A nanobody against a bacterial UspA domain-containing protein

The target, a bacterial UspA domain-containing protein: MKILVGYDGTNAAKEALNLVKMHAKSFGATVDIVTSMEKGTENERERIEQAERGLEWAKSLFEDDNLECNTHLLIRGLAPGEDLVQFAEENQVDEIVVGVKRRSKVGKLLMGSTAQFIILQASCPVVSVK

The starting nanobody (VHH): QLQLVESGGGLVQAGGSMRLSCAASGSSSSYPAGWHRQAPGKQRELVAAIINGRTKYDDSVKGRFTISRDNTKNTVYLQMNSLKVEDTAVYYCARPDFSDPGKLYWGQGTQVTVSS

Predicted starting complex, target first:
Amino acid sequence: MKILVGYDGTNAAKEALNLVKMHAKSFGATVDIVTSMEKGTENERERIEQAERGLEWAKSLFEDDNLECNTHLLIRGLAPGEDLVQFAEENQVDEIVVGVKRRSKVGKLLMGSTAQFIILQASCPVVSVK
Amino acid sequence: QLQLVESGGGLVQAGGSMRLSCAASGSSSSYPAGWHRQAPGKQRELVAAIINGRTKYDDSVKGRFTISRDNTKNTVYLQMNSLKVEDTAVYYCARPDFSDPGKLYWGQGTQVTVSS
């Protein structure tokens, strides 16, 4: 039983980690924390190191509860939405959690192309966190 | 606001069977659901969970208990077979609400008492 959370270091992604921690504790699931980067060129070295530190921090949130948690930095030439959906299928993920921006200036929930792709294409339940 | 109502508890002899039901009112969803239990003087523990049709059981109940869901009735079940005295506890269902998935809702609990 596995929960996947997409992590990009935003406040919405940090809220998604809190939700995932509650679900993993309450329902006995293991956690995969995934950051997707389309490219890993030489100019991306600092971004890769920052992403790795971010994933280490995110994993630390799960250590106190004896929860199995794994982190993944994916650099596979895929857009983040495609990458997360493909990872979920490859790893038999049972729930995907993603952070979304709360609102546009007109009061509508702003959903980026990554979150929209995941919701439309995933074969398992997707939970969005505002 | 999501409200959960457990039912089906009571007194049963060891070796017997019982089915618990957890009906949800308010928002309907196919989000995770689970059954927990708390025996006198013990901590509440996860007994069974269901996410996306995949199930997980505590080792002490594996092969005896079955969690299932009927989304048309917005109800989660716990079928308990081959009951033992050590299964005596208050059983609680838990699930998140779709409109506020960061909040976990608990039922009021239903007593299960297994006599020898």

The site joined a helical stretch of the target, from Leu19 to Phe27, with strand and loop residues including Met1, Asp94, Glu95, Pro125 and Val127. In the starting model, all three binder CDRs and framework residue Leu46 gathered around target Phe27, while CDR2 also covered target Met1 and Asp94. Numbering is sequential along each chain and follows no antibody scheme, and every mutation was in the binder. All structures and effects on binding were computed, and none was tested by experiment.

Step 1. As a result of valine in place of Ala49, much of the predicted affinity was lost. This CDR2 alanine had rested against target Met1 and Phe27, and the variant could not be placed with confidence. Probably the space suited a methyl group and little more.

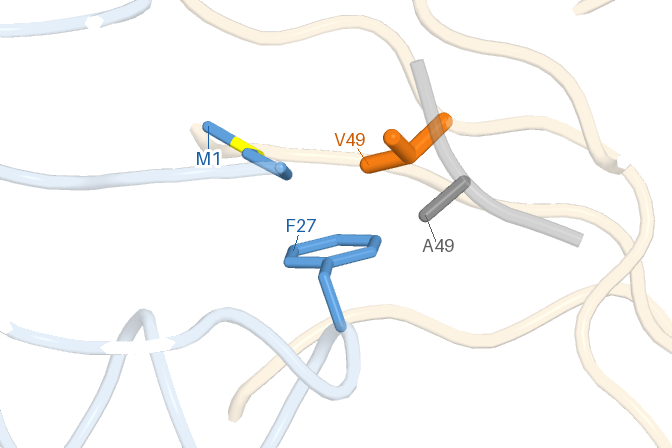
Valine (orange) in place of Ala49 (gray), with target Met1 and Phe27 in blue. Throughout, dashed lines are the polar contacts of just the one model drawn; some don't hold up in repeat predictions, and the text doesn't count them.

Step 2. With leucine in place of both Tyr31 and Ile51, and glycine in place of Leu104, modelled binding went down sharply. On the target, the tyrosine had touched Val127, the isoleucine Met1 and Asp94, and the original leucine Met22 and Phe27. No reliable pose emerged, and the loss could not be assigned to any one mutation.

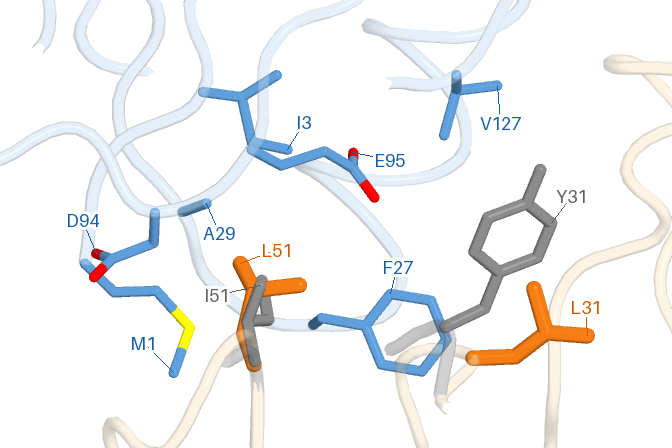
Leucines in place of Ile51 and Tyr31, overlaid on the earlier pose near target Met1, Asp94 and Val127.

Step 3. With isoleucine in place of Asn52, computed affinity decreased greatly. The CDR2 asparagine had lain against target Asp94 and Pro125. The variant's position was uncertain, but a branched hydrocarbon is plausibly a poorer neighbour for a carboxylate than an amide is.

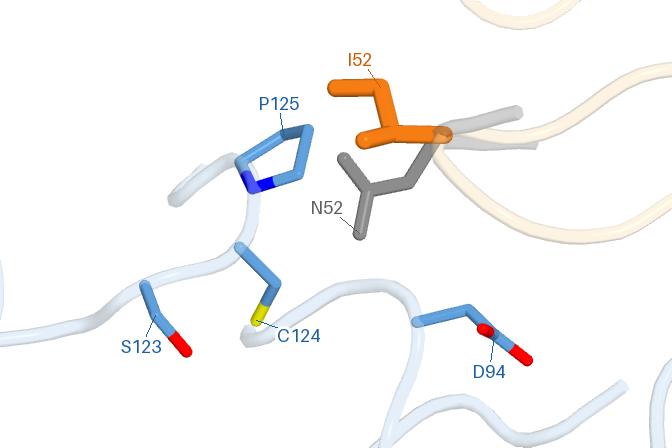
Isoleucine in place of Asn52, overlaid on the earlier pose near target Asp94 and Pro125.

Step 4. Methionine in place of Ala49 cost a great deal of predicted affinity, and no convincing complex formed. Its flexibility evidently did not make up for its bulk, again suggesting little room beside target Met1 and Phe27.

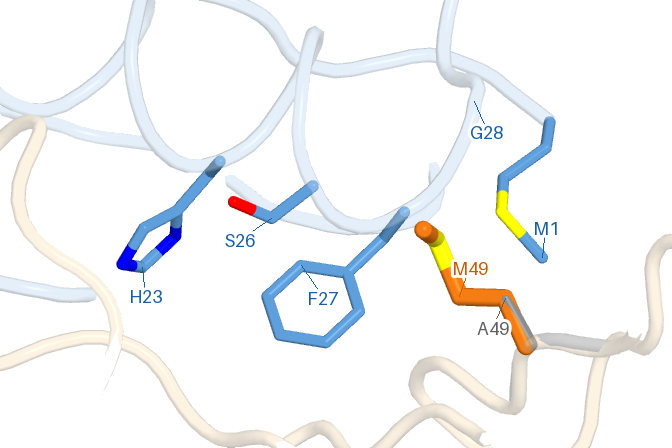
Methionine in place of Ala49, overlaid on the earlier pose near target Met1 and Phe27.

Step 5. With phenylalanine in place of Tyr31, glutamate in place of Pro32 and asparagine in place of Arg54, expected binding went far down. The original CDR1 pair had touched target Val127, Phe27 and Glu95, and the arginine had formed a salt bridge with target Asp94. Adding an acid near target Glu95 may have hurt, but the mutations came together and left no dependable pose to inspect.

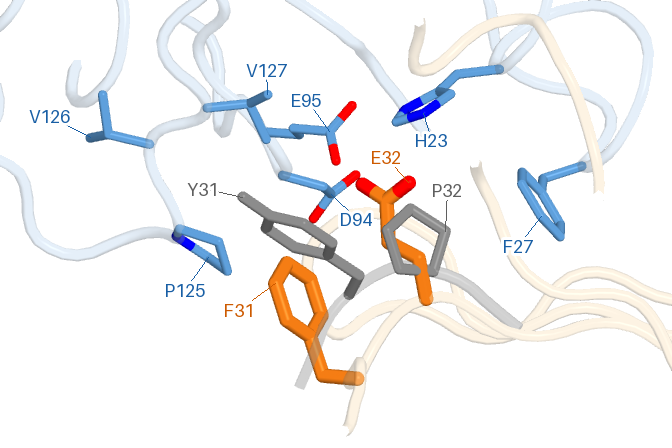
Glutamate in place of Pro32 and phenylalanine in place of Tyr31, overlaid on the earlier pose near target Phe27, Glu95 and Val127.

Step 6. As a result of methionine in place of Asn52, predicted affinity decreased steeply. Like isoleucine, it left the binder without a well-defined position, which suggested that the spot beside target Asp94 and Pro125 preferred something compact and polar.

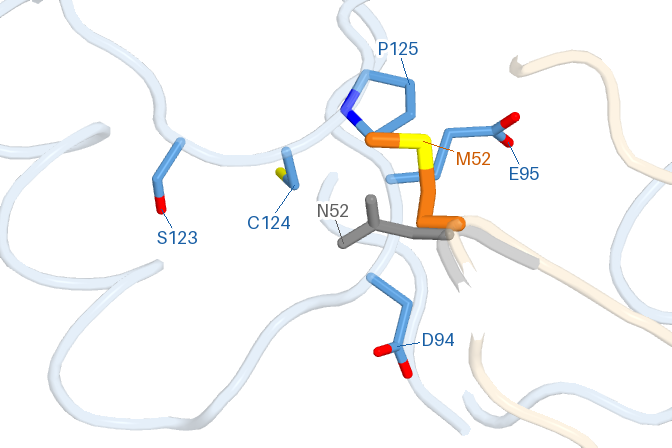
Methionine in place of Asn52, overlaid on the earlier pose near target Asp94 and Pro125.

Step 7. With glutamine in place of Asn52, lysine in place of Arg54 and lysine in place of Ala94, modelled affinity was lost, though less dramatically. The first two mutations kept the amide and the positive charge that had faced target Asp94. The third put a long, charged side chain where binder Ala94 had only grazed target Phe27. The pose was too uncertain to show which mattered, and the starting design remained the incumbent.

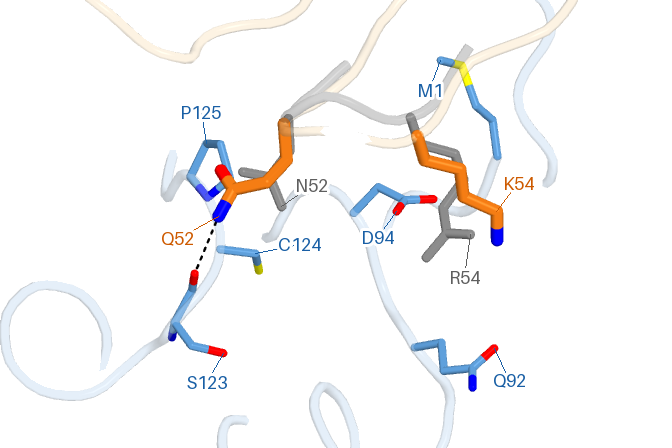
Lysine in place of Arg54 and glutamine in place of Asn52, with target Met1, Asp94 and Pro125.

Step 8. With isoleucine in place of Leu104, predicted binding went up, and this variant became the incumbent. The CDR3 leucine had lain against target Met22 and Phe27, whereas isoleucine met target Ser26 and Phe27. The two are equal in size, so branching nearer the backbone probably fitted this face of the helix better.

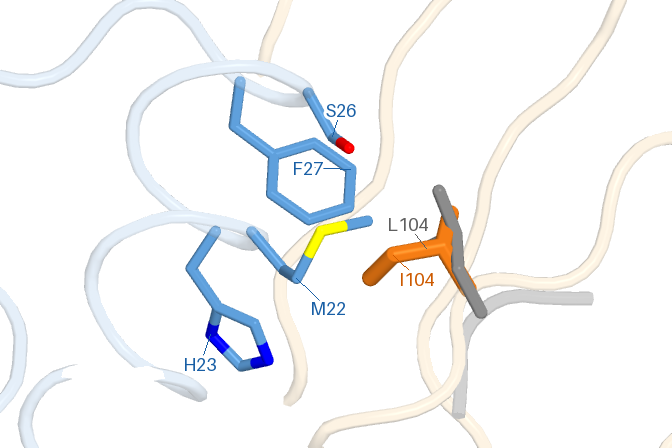
Isoleucine in place of Leu104, with target Met22, Ser26 and Phe27.

Step 9. With serine in place of Arg54, computed affinity held. Arginine's salt bridge to target Asp94 and its packing against target Met1 and Asp94 gave way to a hydrogen bond with that aspartate. A small polar partner apparently sufficed, but the incumbent kept its arginine.

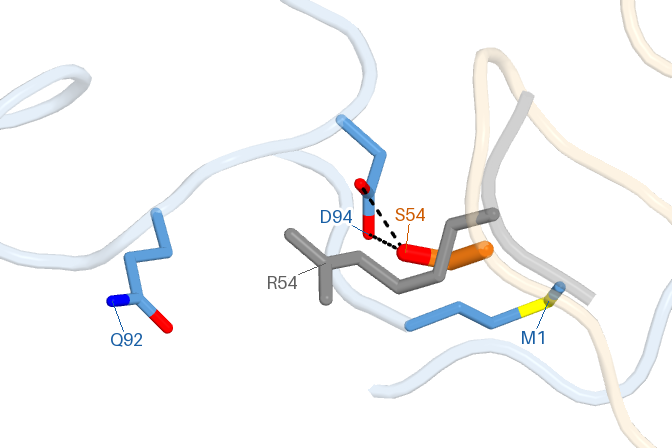
Serine in place of Arg54, with target Met1, Gln92 and Asp94.

Step 10. As a result of methionine in place of Pro32, predicted affinity was gained, and the mutation was carried forward. In the incumbent, proline had touched only target Phe27, while methionine reached target His23 as well. Binder Pro96 lost its contact with that histidine, but binder Tyr31 now hydrogen-bonded to target Glu95 and leaned on it and on target Pro125. A longer side chain and a freer backbone may have let CDR1 settle closer.

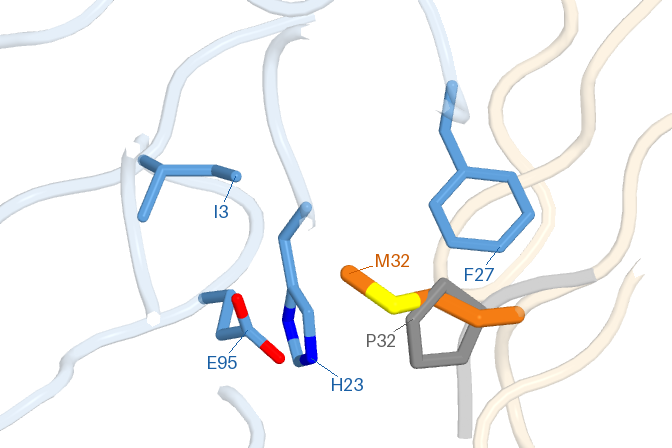
Methionine in place of Pro32, with target His23, Phe27 and Glu95.

Step 11. With leucine in place of Met32, lysine in place of Ile51 and tyrosine in place of Asn52, modelled binding went down heavily. On the target, the methionine had covered His23 and Phe27, the isoleucine Met1, Phe27 and Asp94, and the asparagine Pro125. No trustworthy pose remained. Burying a charge or crowding CDR2 could have been responsible, but neither was tested alone here.

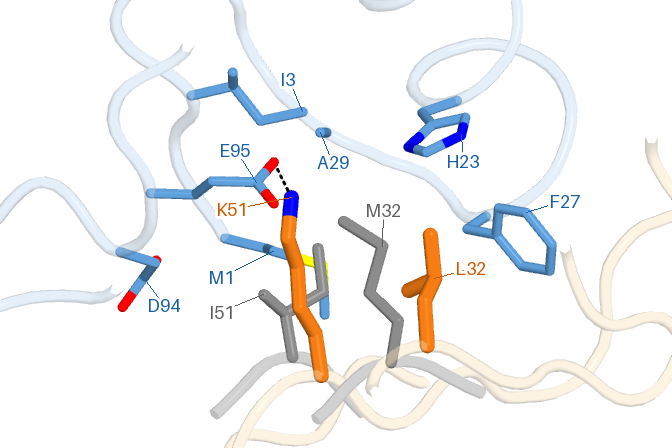
Lysine in place of Ile51 and leucine in place of Met32, with target Met1, His23, Phe27 and Asp94.

Step 12. With proline in place of Phe98, expected affinity held, and the incumbent stood. Neither residue at this CDR3 position made lasting contact with the target, which probably explained the indifference. Binder Ile51 lost touch with target Phe27 at no evident cost.

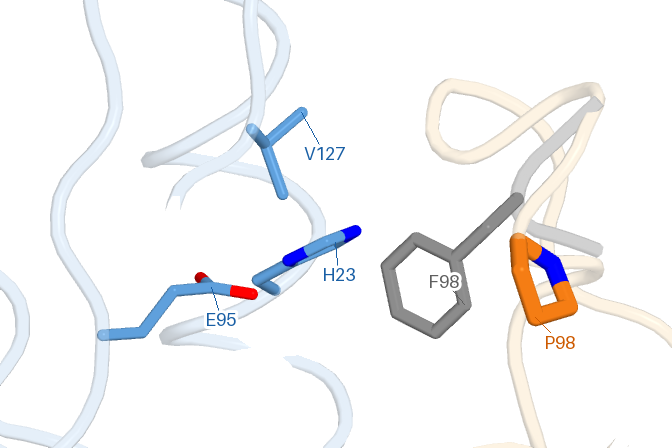
Proline in place of Phe98, with target His23, Glu95 and Val127.

Step 13. As a result of phenylalanine in place of Ile51, predicted affinity was lost. Isoleucine had spanned target Met1, Phe27 and Asp94, but the ring kept only the methionine, from which binder Arg54 and Lys56 drew away. A new hydrogen bond from binder Asn52 to the backbone of target Asp94 did not compensate. The ring seemed to have displaced CDR2, and isoleucine stayed.

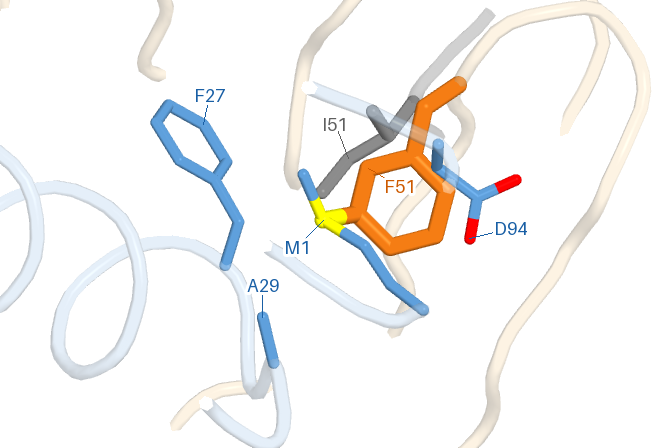
Phenylalanine in place of Ile51, with target Met1, Phe27 and Asp94.

Step 14. With arginine in place of Gly53, serine in place of Arg54 and glycine in place of Pro101, computed binding went up, and all three entered the incumbent. The new arginine only brushed target Asp94 and Ser123. Serine kept contact with target Met1 and replaced the salt bridge to target Asp94 with a hydrogen bond. Glycine scarcely reached target Leu19, giving up proline's packing there and on target Val127, along with its backbone hydrogen bond to target His23. Elsewhere, binder Met32, Ile51 and Asn52 gained contacts with target Glu95, Ile3 and Asp94, respectively. The gain may have come from this broader reseating, and no single mutation could be credited.

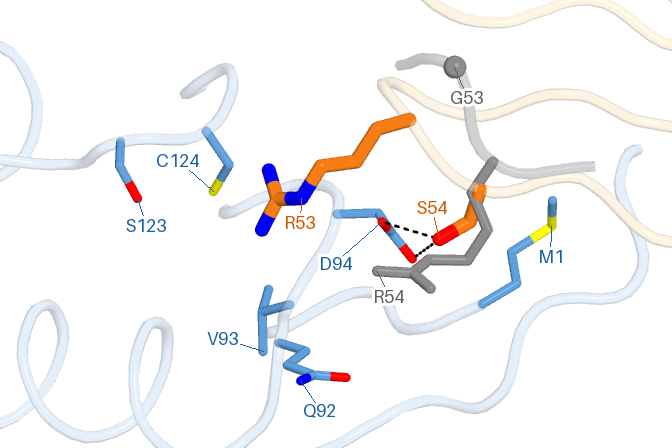
Serine in place of Arg54 and arginine in place of Gly53, with target Met1, Asp94 and Ser123.

Step 15. With tyrosine in place of Ile51, predicted affinity decreased greatly, and the incumbent stood. Like isoleucine, tyrosine touched target Met1, Ile3, Phe27 and Asp94, so its own contacts did not explain the drop. Binder His36 gained packing against target Ser26, but binder Met32 lost target Glu95, and binder Asn52 lost target Asp94 and Pro125. As with phenylalanine, the ring may have pushed its neighbours away.

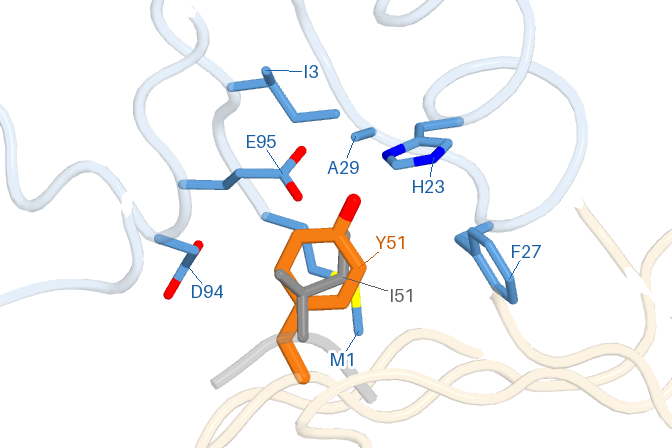
Tyrosine in place of Ile51, with target Met1, Ile3, Phe27 and Asp94.

Step 16. As a result of arginine in place of Lys103, modelled affinity was neither gained nor lost, and lysine was retained. The CDR3 lysine had rested on target Met22, which arginine merely skimmed. The charge was conserved, and that contact apparently mattered little.

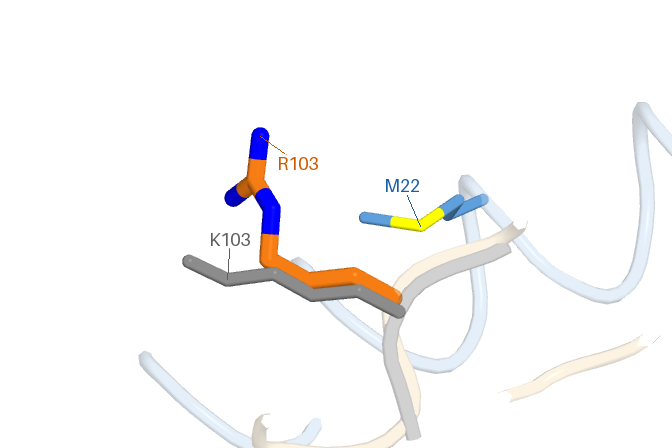
Arginine in place of Lys103, with target Met22.

The best design overall came from step 14 and was predicted to bind far better than the start. It carried Met32, Arg53, Ser54, Gly101 and Ile104.

Its sequence: QLQLVESGGGLVQAGGSMRLSCAASGSSSSYMAGWHRQAPGKQRELVAAIINRSTKYDDSVKGRFTISRDNTKNTVYLQMNSLKVEDTAVYYCARPDFSDGGKIYWGQGTQVTVSS

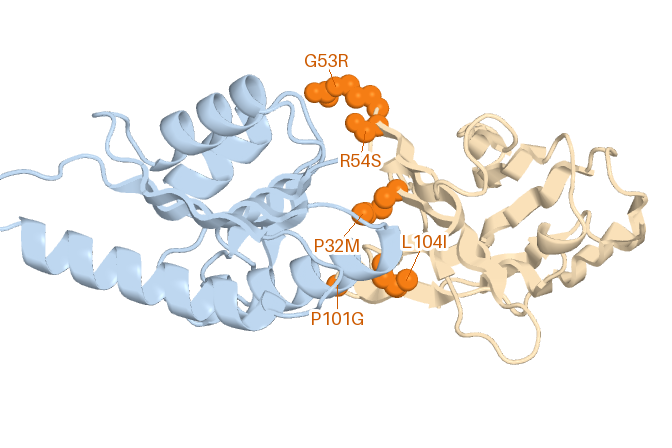
The final complex, with the target pale blue, the binder pale orange and the side chains that differ from the start as orange spheres.

The predictions favored a binder that enclosed target Phe27 in closely fitting nonpolar side chains: Met32, Leu46, Ala49, Ile51 and Ile104. Flexible methionine at binder position 32 and branched isoleucine at 104 each helped on their own. Around this core, binder Tyr31 and Ser54 hydrogen-bonded to target Glu95 and Asp94, and binder His36 and Lys56 to the backbone of target Ser26 and Gly28. In the final model, binder Phe98 also lay against target His23 and Val127, and the backbone of binder Gly102 bonded to that histidine, so the earlier tolerance at 98 might no longer apply.

The narrowest preferences lay in CDR2, facing target Met1, Phe27 and Asp94. There the models favored a tiny side chain at 49, an aliphatic isoleucine at 51, a compact polar asparagine at 52 and a hydrogen-bond donor at 54, which did not need a charge. They argued against extra bulk at 49, aromatic rings at 51 and hydrophobic replacements at 52.